Student: The target is an ABM domain-containing protein from the Terrabacteria group, and the site is a surface formed by its strands and neighbouring helices. The binder is a nanobody, and both chains are numbered sequentially.

The target sequence: MGSSMIRYQVRPGRADENVALIEAVYAQLAAERPEGIHYATFRLPDGVSFMHIVIDSDQPGRILGELAAFKAFVGEIDSRCEEPPIATELTLVGSYAVAS

The starting nanobody: QVQLQESGGGLVQPGGSLRLSCAASGSIESISIVGWYRQAPGKQREPVAISQRSGRTNYAEPVKGRFTISRDNAQNKVYLQMNSLKPEDTAVYYCWLLDLELFESSWGQGTQVTVSS

Co-folded model of the target and the binder:
């Protein structure tokens, strides 16, 4: 169990496509309501950088990896990225109204 | 979870070369991203070289043209060839992989590279 951040930058003109794929992931999460995952995704102010944060979750990949929408999101992420995904491990200092 | 073990670090003079090797305990053939990070004393760990499954590579600006990442999926190994080494390359170097389908990172224990006359 732990927290991490994955950050990447998409190629010019690919941000709306990336958002649409992400929105489908969150639509599937909202419909199926799996337990044990605390996940958020942010589009940064430059409009092309994205940050995915997993907060204090137990085996989030086991949950995300079974979602058809998540498989679609990751399937061609290499070709969408100008700068590739990089990971940073995080230490949770606190949370409020996010991890329930 | 894949376990990673680095080797090949050491002391080298400026202008010298080293080849770092990373052995993975499981298959890396389907892993989306593998790479090398480094951490100099008093600094945060930073990415150095990244290889995507597609074969696309990305390098930090200070190492472009001097460092080359490669991967051997059949032997589950990742390499970093470091040429024209400079004192500012002194750091602990970490092998890393990211499986985006599982949102899972794996890190090695690190290997020390010291560039000094």
């Amino acid at each position: 169990m732990g927290s991490s951040m994955i950050r990447y930058q998409v190629r010019p003109g690919r941000a709306d496509e990336n958002v649409a794929l992400i929105e489908a992931v969150y639509a599937q999460l909202a419909a199926e309501r799996p337990e044990g995952i605390h996940y958020a995704t942010f589009r940064l102010p430059d409009g092309v950088s994205f940050m995915h944060i997993v907060i204090d979750s137990d085996q989030p990949g086991r949950i995300l990896g079974e979602l058809a929408a998540f498989k679609a999101f990751v399937g061609e992420i290499d070709s969408r990225c100008e700068e590739p995904p990089i990971a940073t491990e995080l230490t949770l200092v606190g949370s409020y109204a996010v991890a329930s | 979870q894949v376990q990673l073990q680095e080797s090949g670090g050491g002391l080298v003079q400026p202008g010298g070369s080293l080849r770092l090797s990373c052995a993975a305990s499981g298959s890396i053939e389907s892993i989306s991203i593998v790479g090398w990070y480094r951490q100099a004393p008093g600094k945060q760990r930073e990415p150095v070289a990244i290889s995507q499954r597609s074969g696309r590579t990305n390098y930090a600006e200070p190492v472009k043209g001097r460092f080359t990442i490669s991967r051997d999926n059949a032997q589950n190994k990742v390499y970093l060839q470091m040429n024209s080494l400079k004192p500012e390359d002194t750091a602990v170097y970490y092998c890393w992989l990211l499986d985006l389908e599982l949102f899972e990172s794996s890190w090695g224990q690190g290997t020390q590279v010291t560039v000094s006359s």

Tutor: Keep in mind that every structure and binding change here is computed, with nothing measured in a lab.

Student: I'm worried F103I+S105I might wreck binding. In the binder's CDR3 loop, Phe103 rests against target Ile6, His52 and Phe70, while Ser105 grazes Ala87. Should I be?

Tutor: Yes, binding is predicted to worsen. Ile103 meets target Val54, Pro60 and Leu64 instead, and Ile105 contacts Ala87, but framework hydrogen bonds to target Ala87 and Glu89 disappear. Isoleucine may fill the ring's space poorly, though either replacement could be responsible.

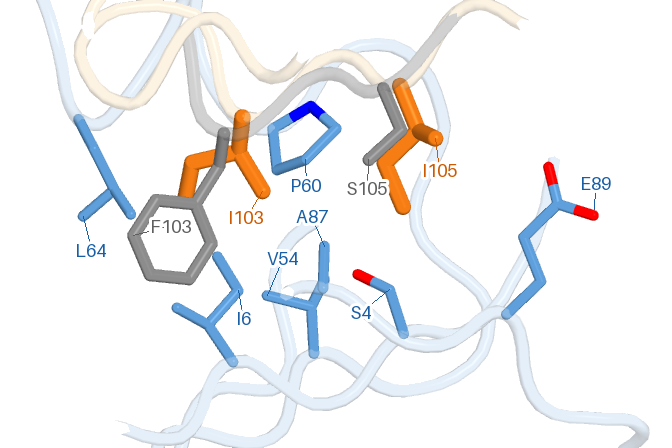
F103I+S105I, with old side chains gray, new ones orange and target residues, including Val54, Leu64 and Ala87, blue. Dashes in these pictures mark polar contacts in a single prediction; the text goes by what most predictions agree on, which may be fewer bonds.

Student: How does E101W+L102I compare with the start? In CDR3, Glu101 skims target Gly65, Phe70 and Val74, and Leu102 lies against Gly61.

Tutor: It probably underperforms by a wide margin. No reliable binding arrangement emerges, so crowding by the bulky tryptophan is only a guess.

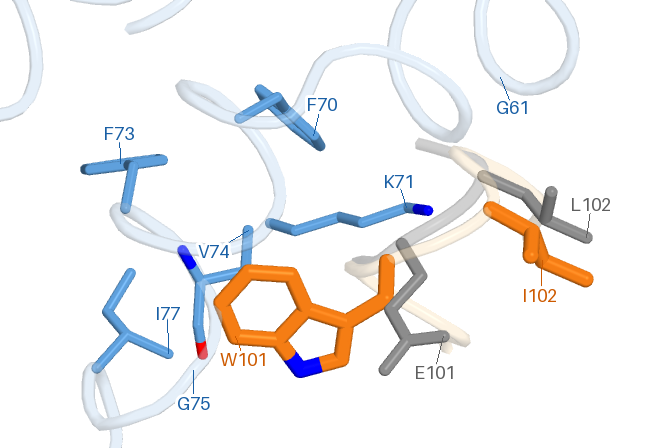
E101W+L102I laid onto the earlier pose, near target Gly61, Phe70 and Val74.

Student: Is S54N+S105G an upgrade? Ser54 in CDR2 has no steady partner, and Ser105 just reaches target Ala87.

Tutor: No, it's a large predicted downgrade, with the binder's placement uncertain. Glycine might loosen CDR3, but such sparse contacts don't explain the loss.

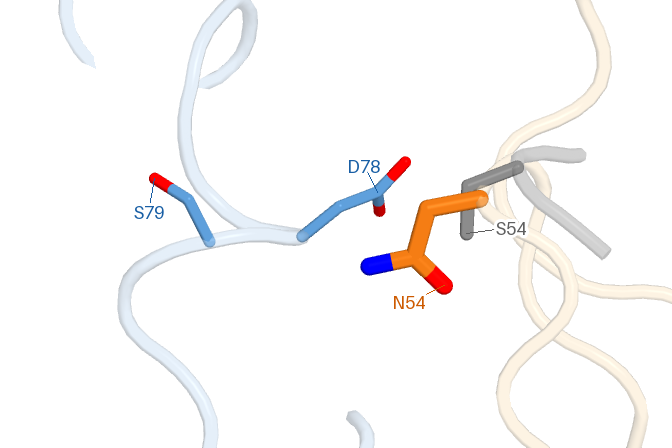
S54N beside target Asp78 and Ser79.

Student: Ile33 in CDR1 sits against target Pro85. Should I worry about I33M?

Tutor: Yes, predicted binding weakens, and the new contacts are unclear. Longer, more flexible methionine may fit this spot less snugly.

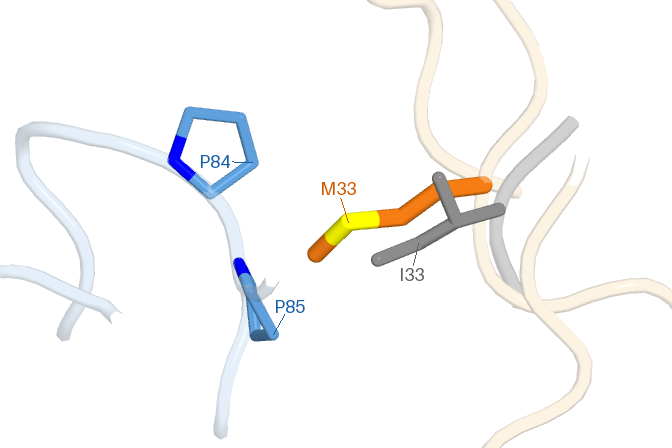
I33M beside target Pro84 and Pro85.

Student: Evaluate E29F against the start. Glu29, also in CDR1, makes no lasting target contact.

Tutor: It probably outperforms the start, and becomes the best design so far. Phe29 has no steady partner either, so the effect seems indirect. Elsewhere, binder Arg53 gains a salt bridge to target Asp78, binder Pro47 meets Ile86, and binder Phe103 reaches Val74, while binder Leu100 leaves Ile77.

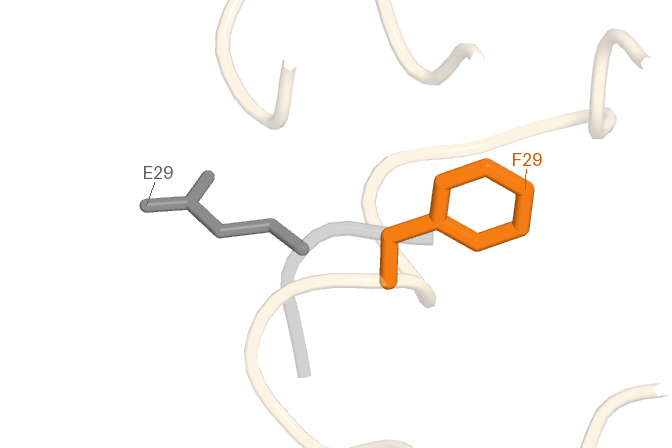
E29F, with no target residue close enough to draw.

Student: Is adding R53M+S54E an upgrade on that? In CDR2, Arg53 pairs with target Asp78 and hydrogen-bonds to Gly75's backbone, while Ser54 brushes Asp78.

Tutor: No, it's a steep predicted downgrade, without a dependable pose. Removing a positive charge and adding a negative one near target Asp78 plausibly turns attraction into repulsion.

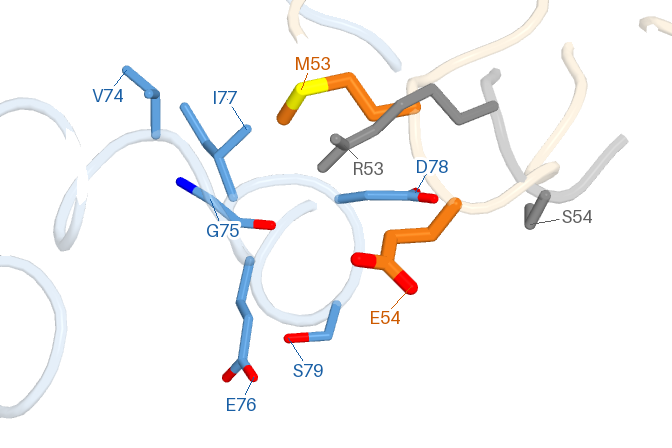
R53M+S54E near target Gly75 and Asp78.

Student: Could F103Q wreck binding? Binder Phe103 now nestles among target Ile6, Tyr8, His52, Phe70, Phe73, Val74 and Ile77.

Tutor: Yes, binding is predicted to worsen sharply. The binder finds no convincing position, probably because a polar amide is costly to bury in this largely hydrophobic pocket.

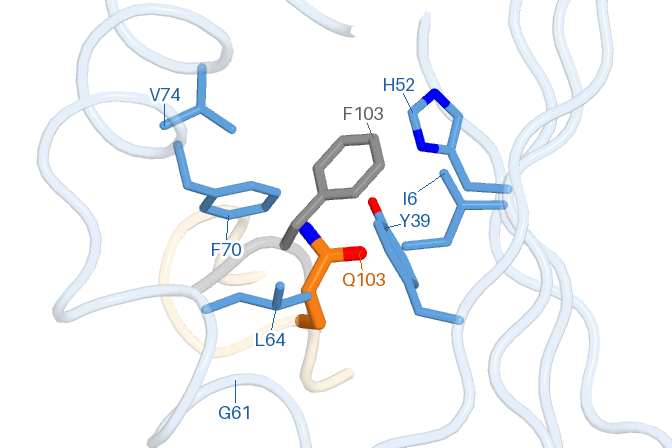
F103Q among target Ile6, His52 and Phe70.

Student: How does L102I alone compare with the best design so far? Binder Leu102 leans on target Gly61.

Tutor: It probably matches it, so leucine stays. Ile102 also covers Gly61, suggesting that this patch of helix accepts either shape.

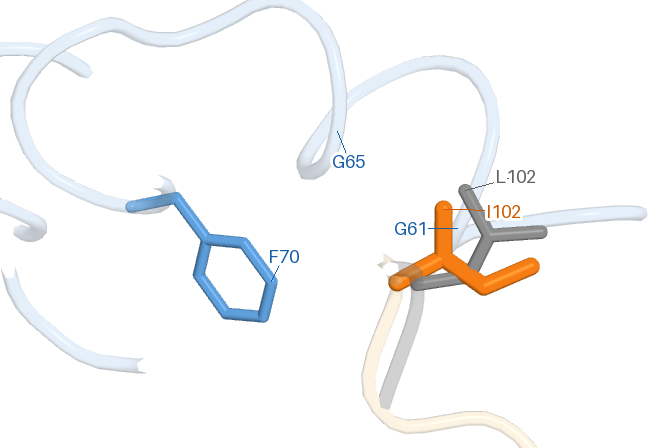
L102I near target Gly61, Gly65 and Phe70.

Student: Is L98P+L100F an upgrade? These CDR3 leucines touch target Pro85 and Asp78, respectively.

Tutor: No, it's a major predicted downgrade, leaving no trustworthy contacts to read. Proline restricts the backbone and may distort the loop's base, although the larger Phe100 could contribute.

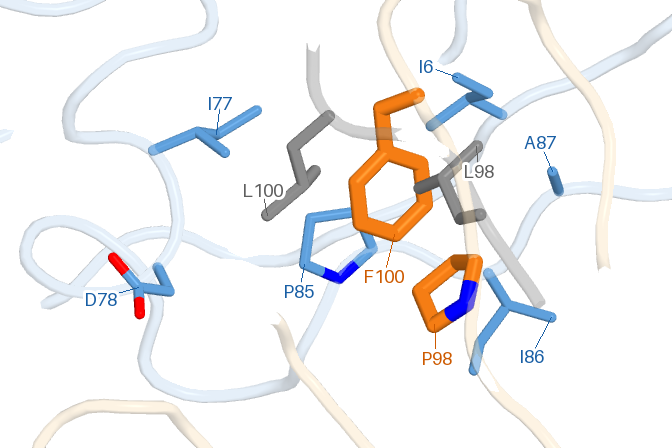
L98P+L100F near target Asp78, Pro85 and Ala87.

Student: Binder Glu101 lightly touches target Gly65 and Phe70. Is E101D cause for concern?

Tutor: No, it seems to leave predicted binding alone, and isn't carried forward. Asp101 skims those residues and Val74. Binder Phe103 trades target Val74 for Pro85, and binder Pro47 loses Ile86. Shortening a peripheral side chain while keeping its charge apparently costs little.

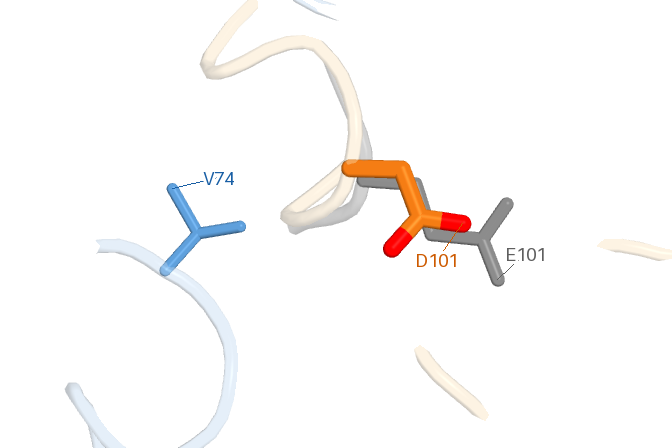
E101D beside target Val74.

Student: Assess L98S, which replaces only the binder leucine resting on target Pro85.

Tutor: It probably falls far below the best design so far. The docking is unresolved, but small, polar serine likely gives up useful hydrophobic contact with the target.

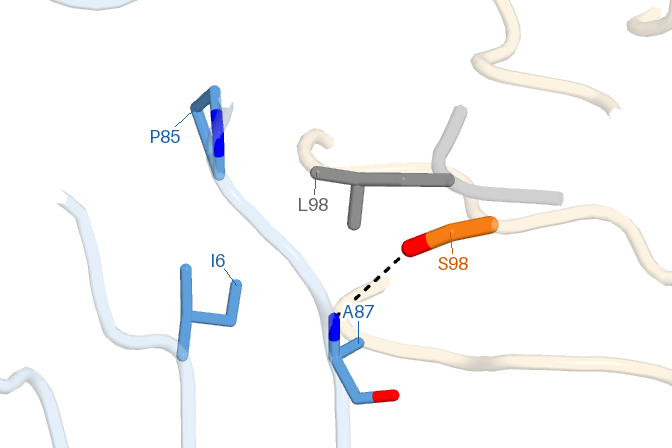
L98S near target Ile6, Pro85 and Ala87.

Student: Would I50L+R53Y be an upgrade? In CDR2, Ile50 contacts target Pro84, and Arg53 holds Asp78 and the Gly75 backbone.

Tutor: No, a large downgrade is expected, with no clear pose. Tyrosine cannot keep the salt bridge, which is a plausible cause, but Leu50 may share the blame.

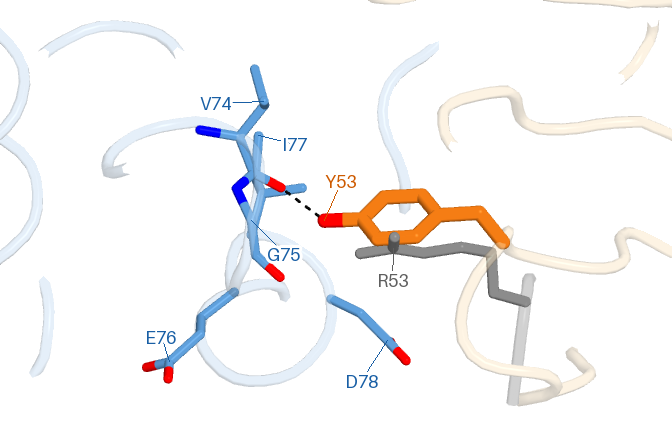
R53Y near target Gly75 and Asp78.

Student: I'm uneasy about R53Y+F103Y, which changes the binder's partner for target Asp78 and its ring beside target Ile6 and Phe70. Should I be?

Tutor: Yes, predicted binding drops greatly, and the placement is unreliable. Besides losing the salt bridge, this variant may push a hydroxyl into greasy surroundings. The two effects can't be separated.

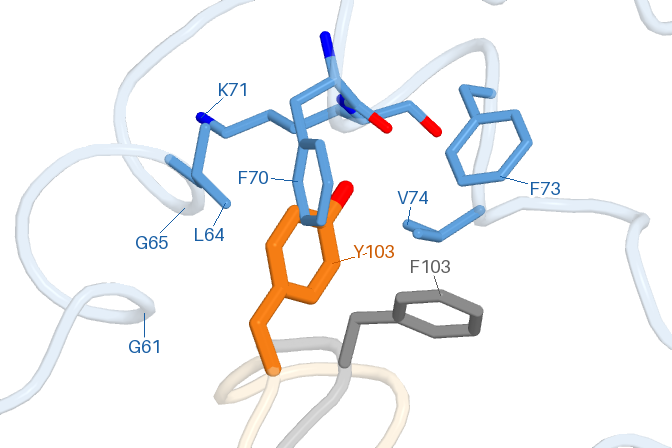
F103Y laid onto the earlier pose, near target Leu64, Phe70 and Phe73.

Student: How does F103M fare? It puts another hydrophobic side chain where Phe103 touches target Ile6, His52, Phe70 and their neighbours.

Tutor: It probably underperforms the best design so far. Met103 keeps target Ile6, Phe70 and Val74 but loses Tyr8, His52, Phe73 and Ile77. The setback is milder than with glutamine, suggesting that hydrophobicity helps and a broad, flat ring helps further.

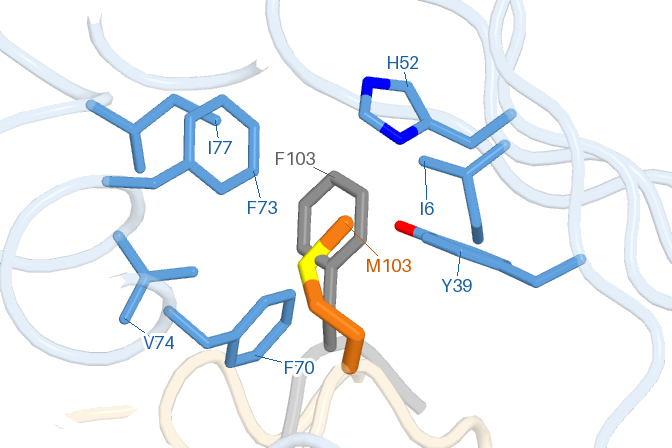
F103M among target Ile6, Phe70 and Val74.

Student: Is S54N+L98F an upgrade? Binder Ser54 grazes target Asp78, and binder Leu98 still rests on Pro85.

Tutor: Yes, it's a predicted upgrade and becomes the best design so far. The pose shifts, with Asn54 meeting target Pro84 and Phe98 covering Ser4, Ile6 and Ala87. Binder Ile33 moves from target Pro85 to Ile86, which binder Pro47 leaves, and binder Tyr37 switches its hydrogen bond from Ala87's backbone to Glu89's. The larger ring may suit these strands, but neither replacement appears alone.

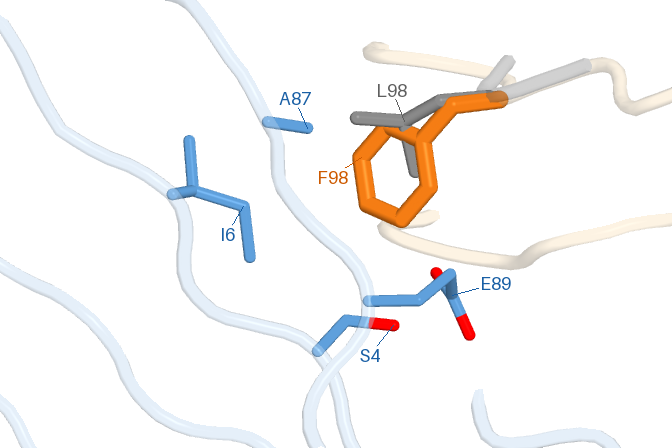
L98F with the old binder laid onto the new pose, near target Ser4, Ile6 and Ala87.

Student: Should I worry about adding I33L+L102I? Binder Ile33 now contacts target Ile86 and Ala87, and binder Leu102 touches Gly61.

Tutor: No, it should enhance predicted binding, and both are kept. Leu33 retains the same partners, while Ile102 adds target Gly65 and binder Phe103 gains Leu64. Binder Asn54 loses target Pro84, and binder Ser105 loses a hydrogen bond to Ser4. CDR3 may sit better against the helix. Since L102I alone is neutral in the earlier pose, the gain could depend on Leu33 or the shifted setting.

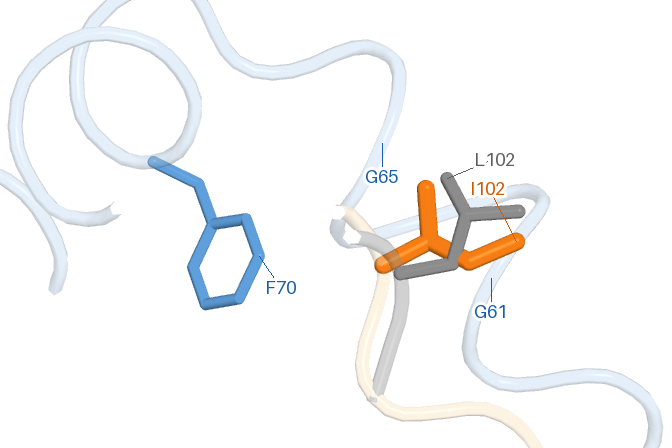
L102I beside target Gly61, Gly65 and Phe70.

Student: Weigh L33V+E101L against that design. Binder Leu33 presses on target Ile86 and Ala87, while binder Glu101 skims Phe70 and Val74.

Tutor: It probably underperforms. Val33 only grazes target Ala87, and Leu101 remains peripheral. Binder Trp96 also loses Ala87. Binder Tyr37 and Gln52 gain hydrogen bonds to target Thr88 and Ala87, and binder Arg53 meets Pro84, apparently without compensating. Valine may be too short, though Leu101 could matter too.

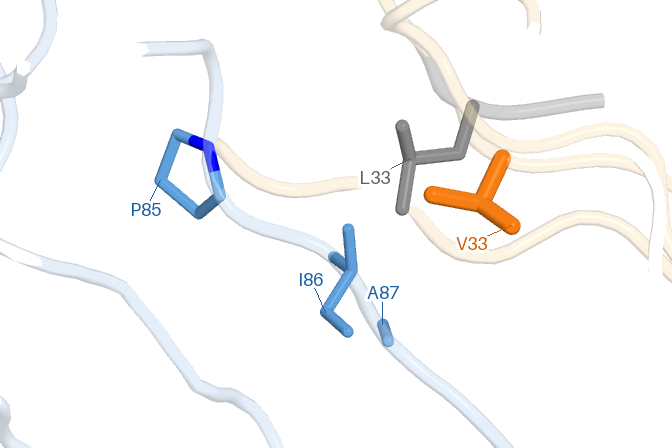
L33V near target Pro85, Ile86 and Ala87.

Student: Which design is best overall?

Tutor: The one carrying E29F+I33L+S54N+L98F+L102I. It is predicted to bind far better than the start, with a confidently modelled interface.

Its sequence: QVQLQESGGGLVQPGGSLRLSCAASGSIFSISLVGWYRQAPGKQREPVAISQRNGRTNYAEPVKGRFTISRDNAQNKVYLQMNSLKPEDTAVYYCWLFDLEIFESSWGQGTQVTVSS

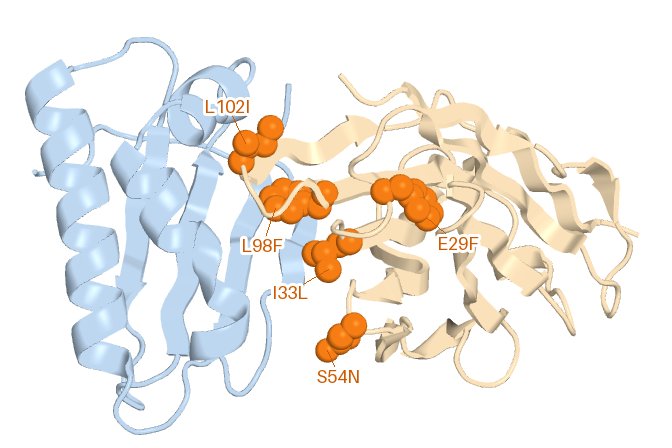
The final complex, with the target pale blue, the binder pale orange and side chains that differ from the start as orange spheres.

Student: So what does this target want from a binder?

Tutor: The predictions favor a hydrophobic centre. Phenylalanine at binder position 103 fills the pocket lined by target Ile6, Tyr39, His52, Val54, Leu64, Phe70 and Phe73. Around it, the favored design has an aromatic ring at 98 over target Ser4, Ile6 and Ala87, leucine at 33 against Ile86 and Ala87, and a branched hydrophobic side chain at 102 against Gly61 and Gly65.

Polar contacts surround that centre. Binder Arg53 and Arg56 form salt bridges with target Asp78 and Glu83, while binder Tyr37, Trp96 and Ser105 hydrogen-bond to target Glu89. Binder Phe29 is favored too, for reasons direct contacts don't reveal.

The predictions argue against glutamine or methionine at binder position 103, serine at 98 and methionine at 33. With less certainty, because these come from paired replacements, they also discourage losing Arg53, placing an acid near target Asp78, shortening residue 33, or putting proline at 98, a large hydrophobic residue at 101 or glycine at 105.